Pairing a two-helix minibinder with a patch of small, greasy and polar residues

Some binding sites offer one deep greasy pocket to fill. This one offers a mixed surface, mostly helical, where very different side chains sit close together: tiny ones that leave little to hold, a polar amide that wants a hydrogen-bonding partner, an exposed aromatic ring, and a hydrophobic stretch containing proline, valine and methionine. A binder has to match each area with a suitable side chain while keeping its own helices in register.

The target is an antibiotic biosynthesis monooxygenase domain protein from Geobacter, and the sequence used here may be one domain of it. The structures and the effects on binding described below all come from computer prediction; none has been measured at the bench.

Target sequence: MFVVIVNFPPIKAGKETEFQQWFASSNQVFSGFEGFVRRRLLKSVEGETYAAIVEFETRAAFQAMHNSPVHDMYGEQVMPLFDGRPVPAFYEVIAG

Starting binder, 83 residues: SEEEEFEDMSEEELEEELERLRRRLKILIRILQKLQKKLQKLAEAGEDDEEAQRIEKRISRVMIIIKRIAQRIQEIQEELENQ

Structure prediction before any mutation:
Amino acid sequence: MFVVIVNFPPIKAGKETEFQQWFASSNQVFSGFEGFVRRRLLKSVEGETYAAIVEFETRAAFQAMHNSPVHDMYGEQVMPLFDGRPVPAFYEVIAG
Amino acid sequence: SEEEEFEDMSEEELEEELERLRRRLKILIRILQKLQKKLQKLAEAGEDDEEAQRIEKRISRVMIIIKRIAQRIQEIQEELENQ
Repeated sequence: MFVVIVNFPPIKAGKETEFQQWFASSNQVFSGFEGFVRRRLLKSVEGETYAAIVEFETRAAFQAMHNSPVHDMYGEQVMPLFDGRPVPAFYEVIAG
Repeated sequence: SEEEEFEDMSEEELEEELERLRRRLKILIRILQKLQKKLQKLAEAGEDDEEAQRIEKRISRVMIIIKRIAQRIQEIQEELENQ
């Protein structure tokens, strides 16, 4: 199991609903990729920031989605909702 | 009629349409992945040709349909939340 935790910059004021709608829409499309397992949106309990936890069967399956034109399209839609860039961290599941 | 408008559909009909659209979306995503793999192999050969151009056009068409279906799915989900 290949796991990515994506930390988003703080969402711009008034854009949280649009950001959550973006996540739901993109999740419908990304879930159609081979090897997709699950993608969930996390909201910080201590602050106002969001993270996504993304699970794929393999690194190669994740890379195929990440390099796709649908990923580019949804990336372009979301970047105006915050200042800065999402920060990914990559993991493999070793227990659980 | 066979051509019901979105606002006239029952909750059961909306759920059936949602399931149909999700299945169709999954098929289109798999087609997109195959087309991209083929295009990448042609690009690694170092030349654009007539086949590469045809694949690029198919990818563009598939992307338009994917976008429309994803939007339709979101609209149906919002309607179901209002019922």

On the target, the small and polar area includes Ala24, Ser25, Gln28, Val29 and Gly32, with Phe33 beside it in a loop. The greasier area is built around Pro69, Val70 and Met73. The binder uses two helices. On helix 1, Arg22 hydrogen-bonds to Gln28, Leu25 and Ile29 lie against the Val29 region, and Leu32 covers Pro69 and Val70. On helix 2, Met63 and Ile66 meet the greasy area, while Ile73 rests on Gln28. The starting binder is the initial parent sequence, and each candidate is compared with the parent of the moment.

The first candidate is R22L + L32T. In the parent, the binder's Arg22 hydrogen-bonds to the target's Gln28, and its Leu32 lies against Pro69 and Val70. Predicted binding is far weaker, and the parent stays. The model no longer places the binder reliably, so new contacts cannot be read. A likely reason is that both changes mismatch polarity: leucine cannot hydrogen-bond to Gln28, and threonine offers less greasy surface to Pro69 and Val70.

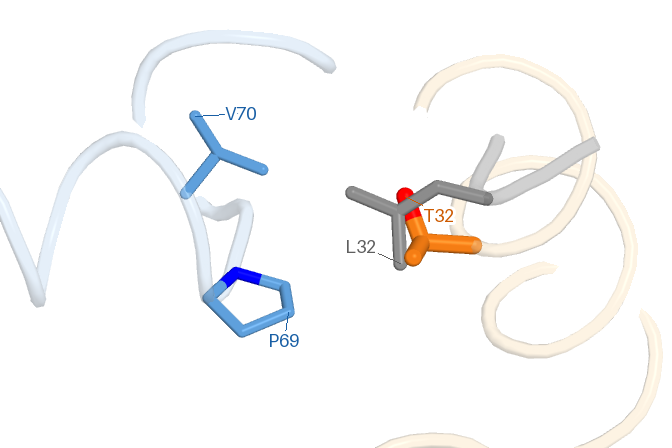
The binder's L32T substitution near the target's Pro69 and Val70, with the old side chain in gray, the new one in orange and target residues in blue. Each close-up shows one of several predicted models, with close polar atoms joined by dashes; the text counts only contacts that most of the models share.

The next candidate, R22Q + I66M, changes the same arginine along with Ile66, which touches Val29 and Val70 from helix 2. It ranks far lower than the parent, which is kept. Again there is no dependable placement to inspect. Glutamine can still hydrogen-bond but lacks arginine's charge and length, which may matter here; the pair does not show which substitution does the harm.

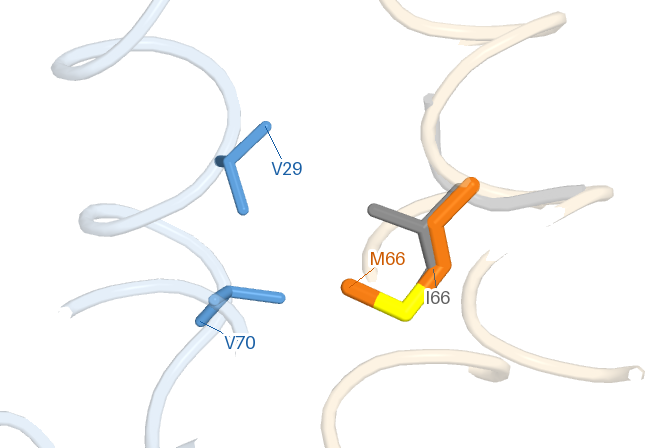
I66M on the binder, placed on the parent's pose, near the target's Val29 and Val70.

I59W + E78D comes next. Ile59 makes only slight contact with the target's Pro69, and Glu78 is similarly marginal beside Gln21. Despite those modest starting roles, the modelled interaction gets much weaker, and the parent is unchanged. The predicted complex is too uncertain to show where the new side chains go. Tryptophan is much larger than isoleucine, so crowding near Pro69 is a reasonable suspicion, though not a demonstrated one.

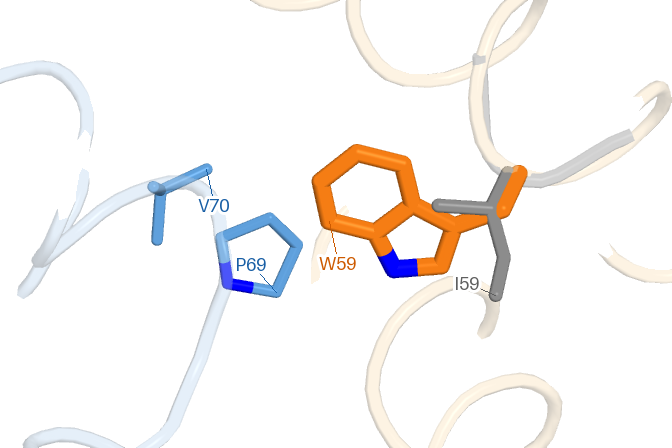
I59W on the binder, placed on the parent's pose, near the target's Pro69 and Val70.

In R30Q + I66M, the binder's Arg30 starts with a hydrogen bond to the backbone of Gly32 and contact with Glu34, while Ile66 touches Val29 and Val70. This candidate ranks higher and becomes the new parent, carrying both substitutions. Gln30 has no steady target contact, and Met66 keeps Val70 but not Val29. Elsewhere, Gln74 now meets Ala24 and Ser25, and Gln77 hydrogen-bonds to Gln28, while Arg22 loses its own bond to Gln28 and Gln33 loses its contact with Phe33. The gain may reflect this exchange of contacts, but the two substitutions cannot be credited separately. I66M is at least compatible with a better prediction, which makes R22Q a stronger suspect in the earlier pair.

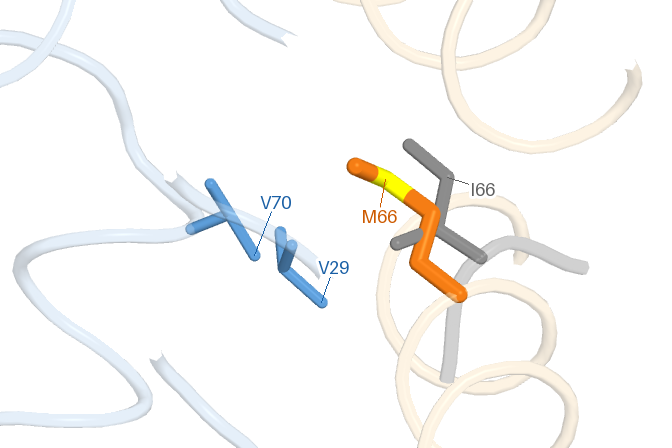
I66M on the binder, near the target's Val29 and Val70.

K26E + L32I turns to helix 1. Lys26 now lies against the target's Gly32, and Leu32 still covers Pro69 and Val70. Predicted binding is much weaker, so neither substitution is kept. No trustworthy arrangement emerges. The sharper chemical change is at position 26, where a positive charge becomes negative; isoleucine remains greasy but has a different shape from leucine, so it is not cleared either.

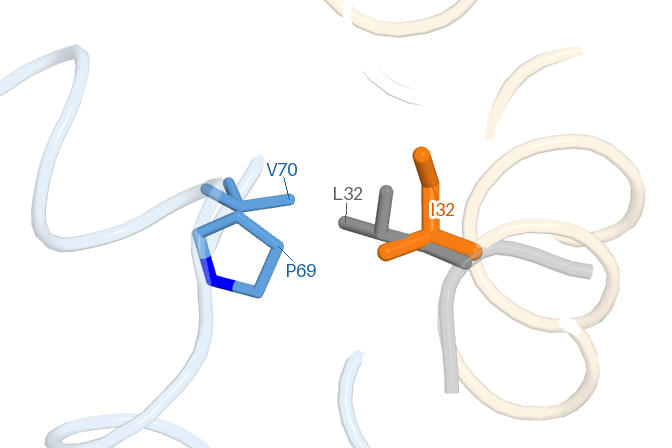
L32I on the binder, near the target's Pro69 and Val70.

I29A + Q33E alters two neighbors of the target's Phe33. Ile29 touches Gly32 and Phe33; Gln33 makes only light contact with Phe33 and Ala64. The candidate ranks far below the parent, which remains in place. The interface cannot be traced with confidence. Alanine has much less greasy surface than isoleucine, probably too little to replace its contact with Phe33, although the added negative charge at position 33 could also contribute.

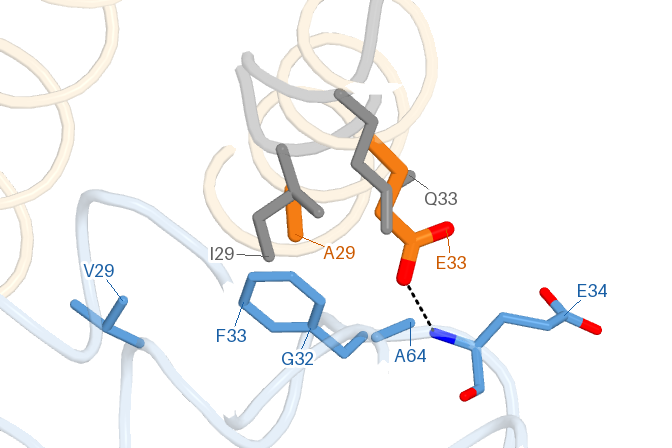
I29A + Q33E on the binder, near the target's Val29, Gly32, Phe33, Glu34 and Ala64.

The next candidate is K26M + I59Q. Lys26 rests on Gly32, and Ile59 now has a firmer contact with Pro69. The modelled interaction gets far weaker, and the parent stands. The new side chains have no reliable position. Glutamine places a polar group where isoleucine met a greasy proline, a plausible cost, while methionine removes the lysine's charge.

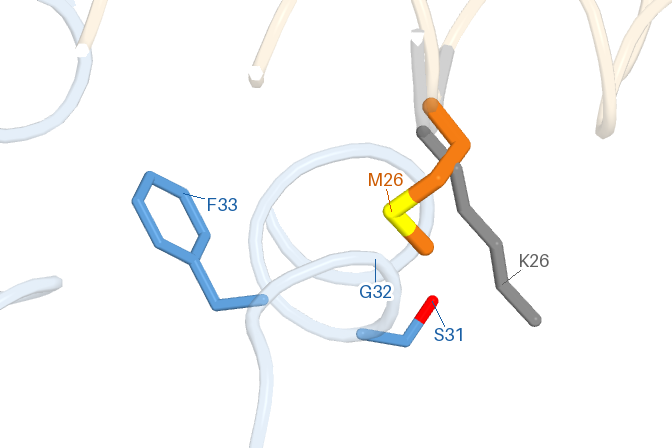
K26M on the binder, placed on the parent's pose, near the target's Ser31, Gly32 and Phe33.

L25M + I73L exchanges greasy side chains for other greasy side chains. Leu25 touches the target's Val29, and Ile73 touches Gln28. Predicted binding is stronger, and both substitutions enter the new parent. Met25 still meets Val29, and Leu73 still meets Gln28. Because the listed contacts are the same before and after, they do not explain the improvement; they show only that hydrophobic character is preserved at both positions.

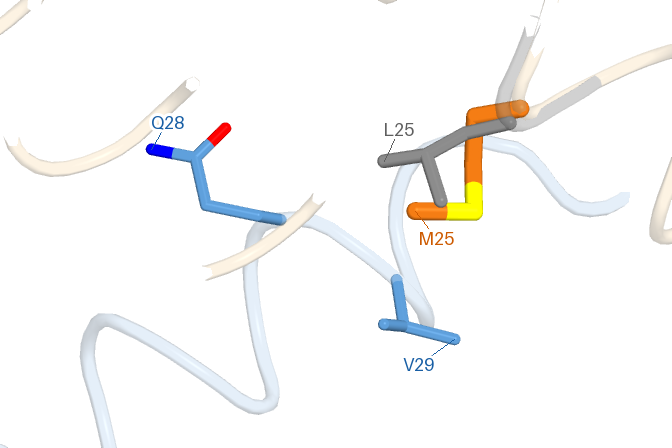
L25M on the binder, near the target's Gln28 and Val29.

With K26L + Q77I, the residues at stake are Lys26, set against Gly32, and Gln77, which hydrogen-bonds to the target's Gln28. The result is a far lower rank, and the parent is retained. The model offers no settled binding arrangement. Isoleucine's side chain cannot form the hydrogen bond that Gln77 makes, which probably hurts, but the loss of lysine's charge is a second possible cause.

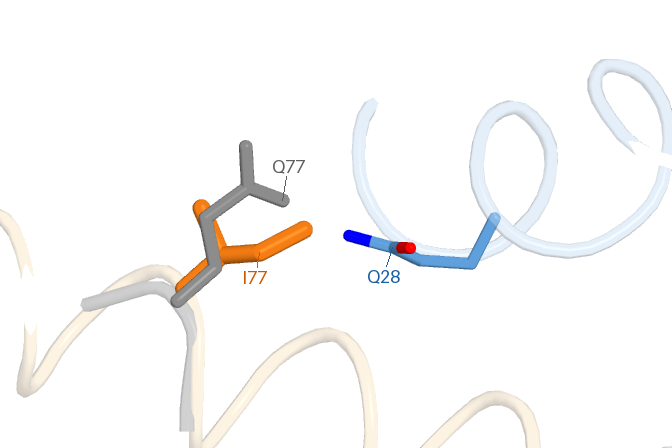
Q77I on the binder, placed on the parent's pose, near the target's Gln28.

Q36S + L73H follows. The side chain of Gln36 hydrogen-bonds to the backbone of the target's Asn67 and also touches Pro69; Leu73 lies against Gln28. Predicted binding drops steeply, leaving the parent as it was. The altered contacts cannot be assigned. Histidine is more polar than leucine and may be a poorer replacement for its greasy contact, but the shorter serine changes the other helix at the same time.

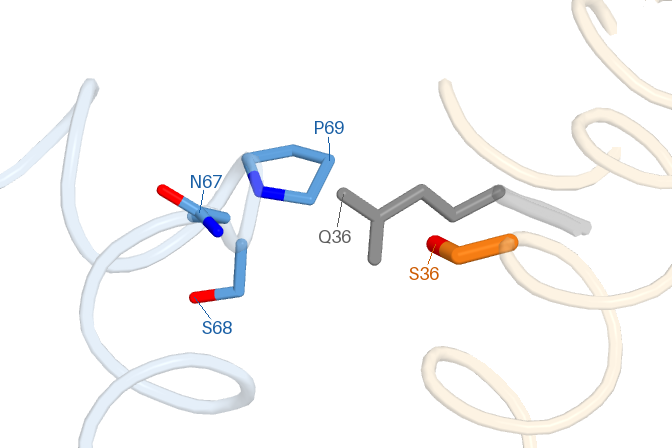
Q36S on the binder, near the target's Asn67, Ser68 and Pro69.

The candidate Q33G + Q74E removes one side chain and charges another. Gln33 only grazes Phe33 and Ala64, while Gln74 contacts Ala24 and Gln28. The prediction is essentially level with the parent, so the substitutions are not carried forward. Gly33 has no steady target contact; Glu74 touches Ala24, Ser25 and Gln28, and Ala70 also reaches Gln28. The small loss and the small gains may offset each other, or both changes may matter little.

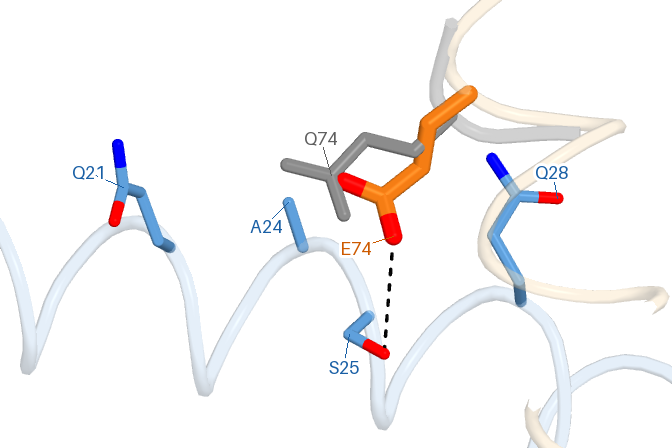
Q74E on the binder, near the target's Gln21, Ala24, Ser25 and Gln28.

I29V + K67R + Q74W changes three contact residues. Ile29 meets Gly32 and Phe33, Lys67 meets Met73, and Gln74 meets Ala24 and Gln28. The modelled interaction gets much weaker, and the parent holds. No clear interface remains to compare. Valine and arginine are fairly conservative replacements, whereas tryptophan is far bulkier than glutamine, so crowding at position 74 is the leading inference, not a proven cause.

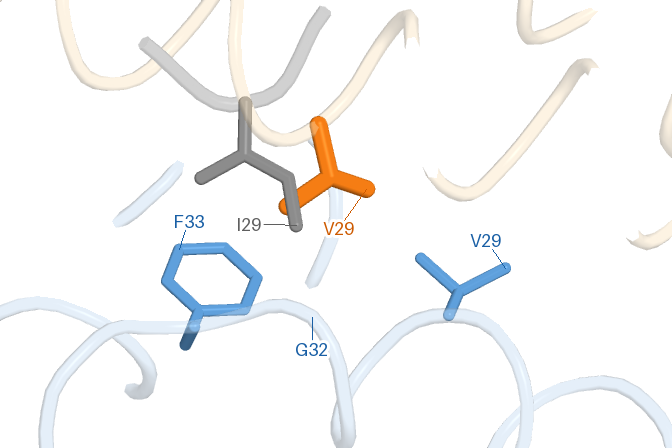
I29V on the binder, near the target's Val29, Gly32 and Phe33.

In M66Y + Q74L, both substitutions are on helix 2. Met66 touches the target's Val70, and Gln74 touches Ala24 and Gln28. This candidate ranks far lower, and the parent is kept. Its pose is too doubtful to interpret. Tyrosine brings a bulky ring and a polar hydroxyl to a spot where methionine makes a greasy contact, which may explain part of the loss; the role of Leu74 stays open.

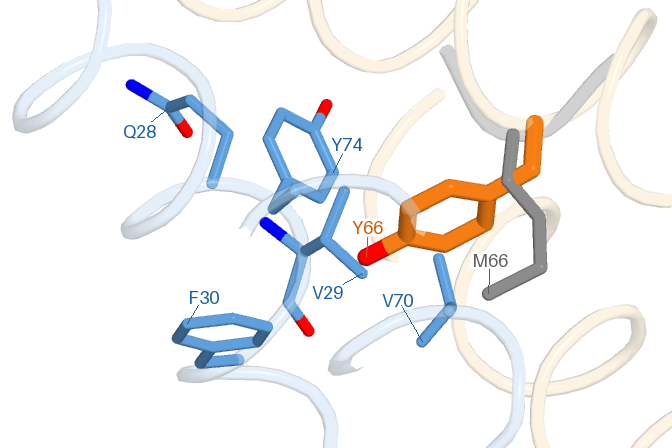
M66Y on the binder, placed on the parent's pose, near the target's Gln28, Val29, Phe30, Val70 and Tyr74.

M25H + I29Y works on the helix 1 residues facing the target's Val29, Gly32 and Phe33. Met25 contacts Val29, and Ile29 contacts the other two. Predicted binding is far weaker, so the parent does not change. The binder's position is again unresolved. Both replacements are more polar than the residues they displace, a probable mismatch with these largely greasy contacts.

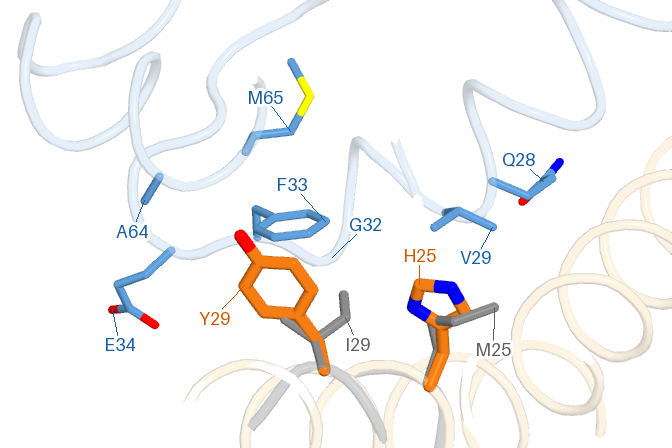
M25H + I29Y on the binder, placed on the parent's pose, near the target's Gln28, Val29, Gly32, Phe33, Glu34, Ala64 and Met65.

K26F + Q36I + A70Y spans both helices. Lys26 touches Gly32, Gln36 hydrogen-bonds to the backbone of Asn67 and touches Pro69, and Ala70 sits lightly near Ser25, Gln28, Val29 and Tyr74. The candidate falls far below the parent, which survives intact. No firm contacts can be listed. Replacing tiny Ala70 with a large tyrosine probably crowds the site, though the other two substitutions may add to the problem.

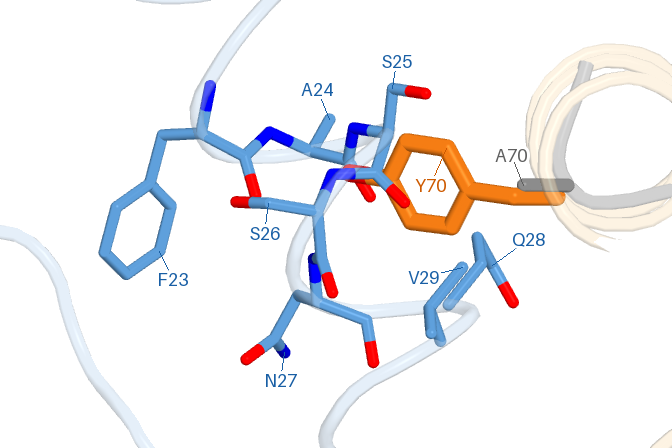
A70Y on the binder, placed on the parent's pose, near the target's Phe23, Ala24, Ser25, Ser26, Asn27, Gln28 and Val29.

I29V + Q36D + Q74V also spans both helices. Ile29 touches Gly32 and Phe33, Gln36 has its hydrogen bond to the Asn67 backbone and its contact with Pro69, and Gln74 touches Ala24 and Gln28. Predicted binding is stronger, and all three substitutions are adopted. Val29 keeps both of its predecessor's contacts. Asp36 keeps Pro69 but gives up the hydrogen bond, and Val74 keeps only Ala24. Meanwhile, Gln33 meets Phe33 and Ala70 meets Ser25. Compact, greasy Val74 may suit small Ala24, but the trio does not reveal which substitution drives the gain.

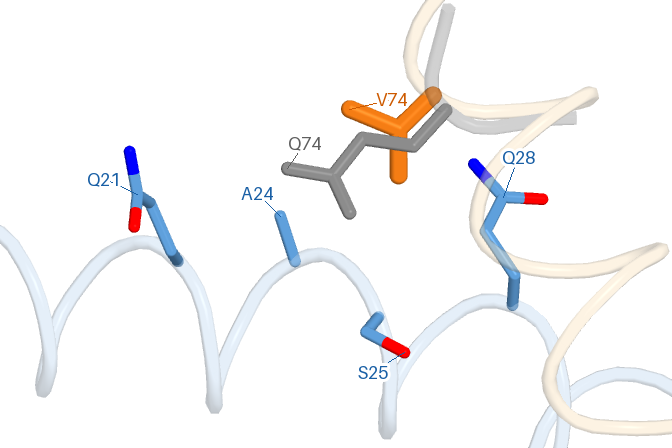
Q74V on the binder, near the target's Gln21, Ala24, Ser25 and Gln28.

That last candidate is the best overall. It differs from the starting binder by L25M, I29V, R30Q, Q36D, I66M, I73L and Q74V, ranks far higher than it, and has a confidently predicted interface.

Final binder: SEEEEFEDMSEEELEEELERLRRRMKILVQILQKLDKKLQKLAEAGEDDEEAQRIEKRISRVMIIMKRIAQRLVEIQEELENQ

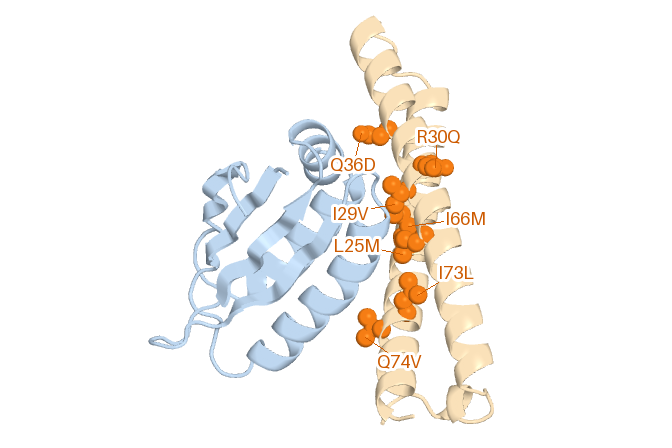
The whole final complex, with the target in pale blue, the binder in pale orange, and the side chains that differ from the start shown as orange spheres.

What does this target want from a binder? Around Pro69 and Val70, the predictions favor greasy side chains: Leu32, Ile59, Met63 and Met66 in the final binder. Polar or bulky replacements at 32, 59 and 66 appear only in failed combinations, and even L32I fails alongside K26E. Met63 is never varied, so its importance is inferred from contacts alone.

Near Val29, Gly32 and Phe33, they favor Met25 and a mid-sized aliphatic residue at 29. Isoleucine and valine both serve there, while alanine and tyrosine occur only in losing pairs. Lys26 is best left alone: glutamate, methionine, leucine and phenylalanine all appear in much weaker candidates, and all lack its positive charge, though each had a partner that could share the blame.

Around Ala24, Ser25 and Gln28, the predictions favor small Ala70, greasy Leu73, compact Val74 and Gln77 with its hydrogen bond to Gln28. Large aromatics at 70 and 74 are a poor bet. Position 36 is subtler: aspartate succeeds without glutamine's hydrogen bond, so that bond is not essential, yet serine and isoleucine both come with losses. The safest course is to keep the greasy contacts greasy, leave room beside the small residues, and test uncertain substitutions one at a time.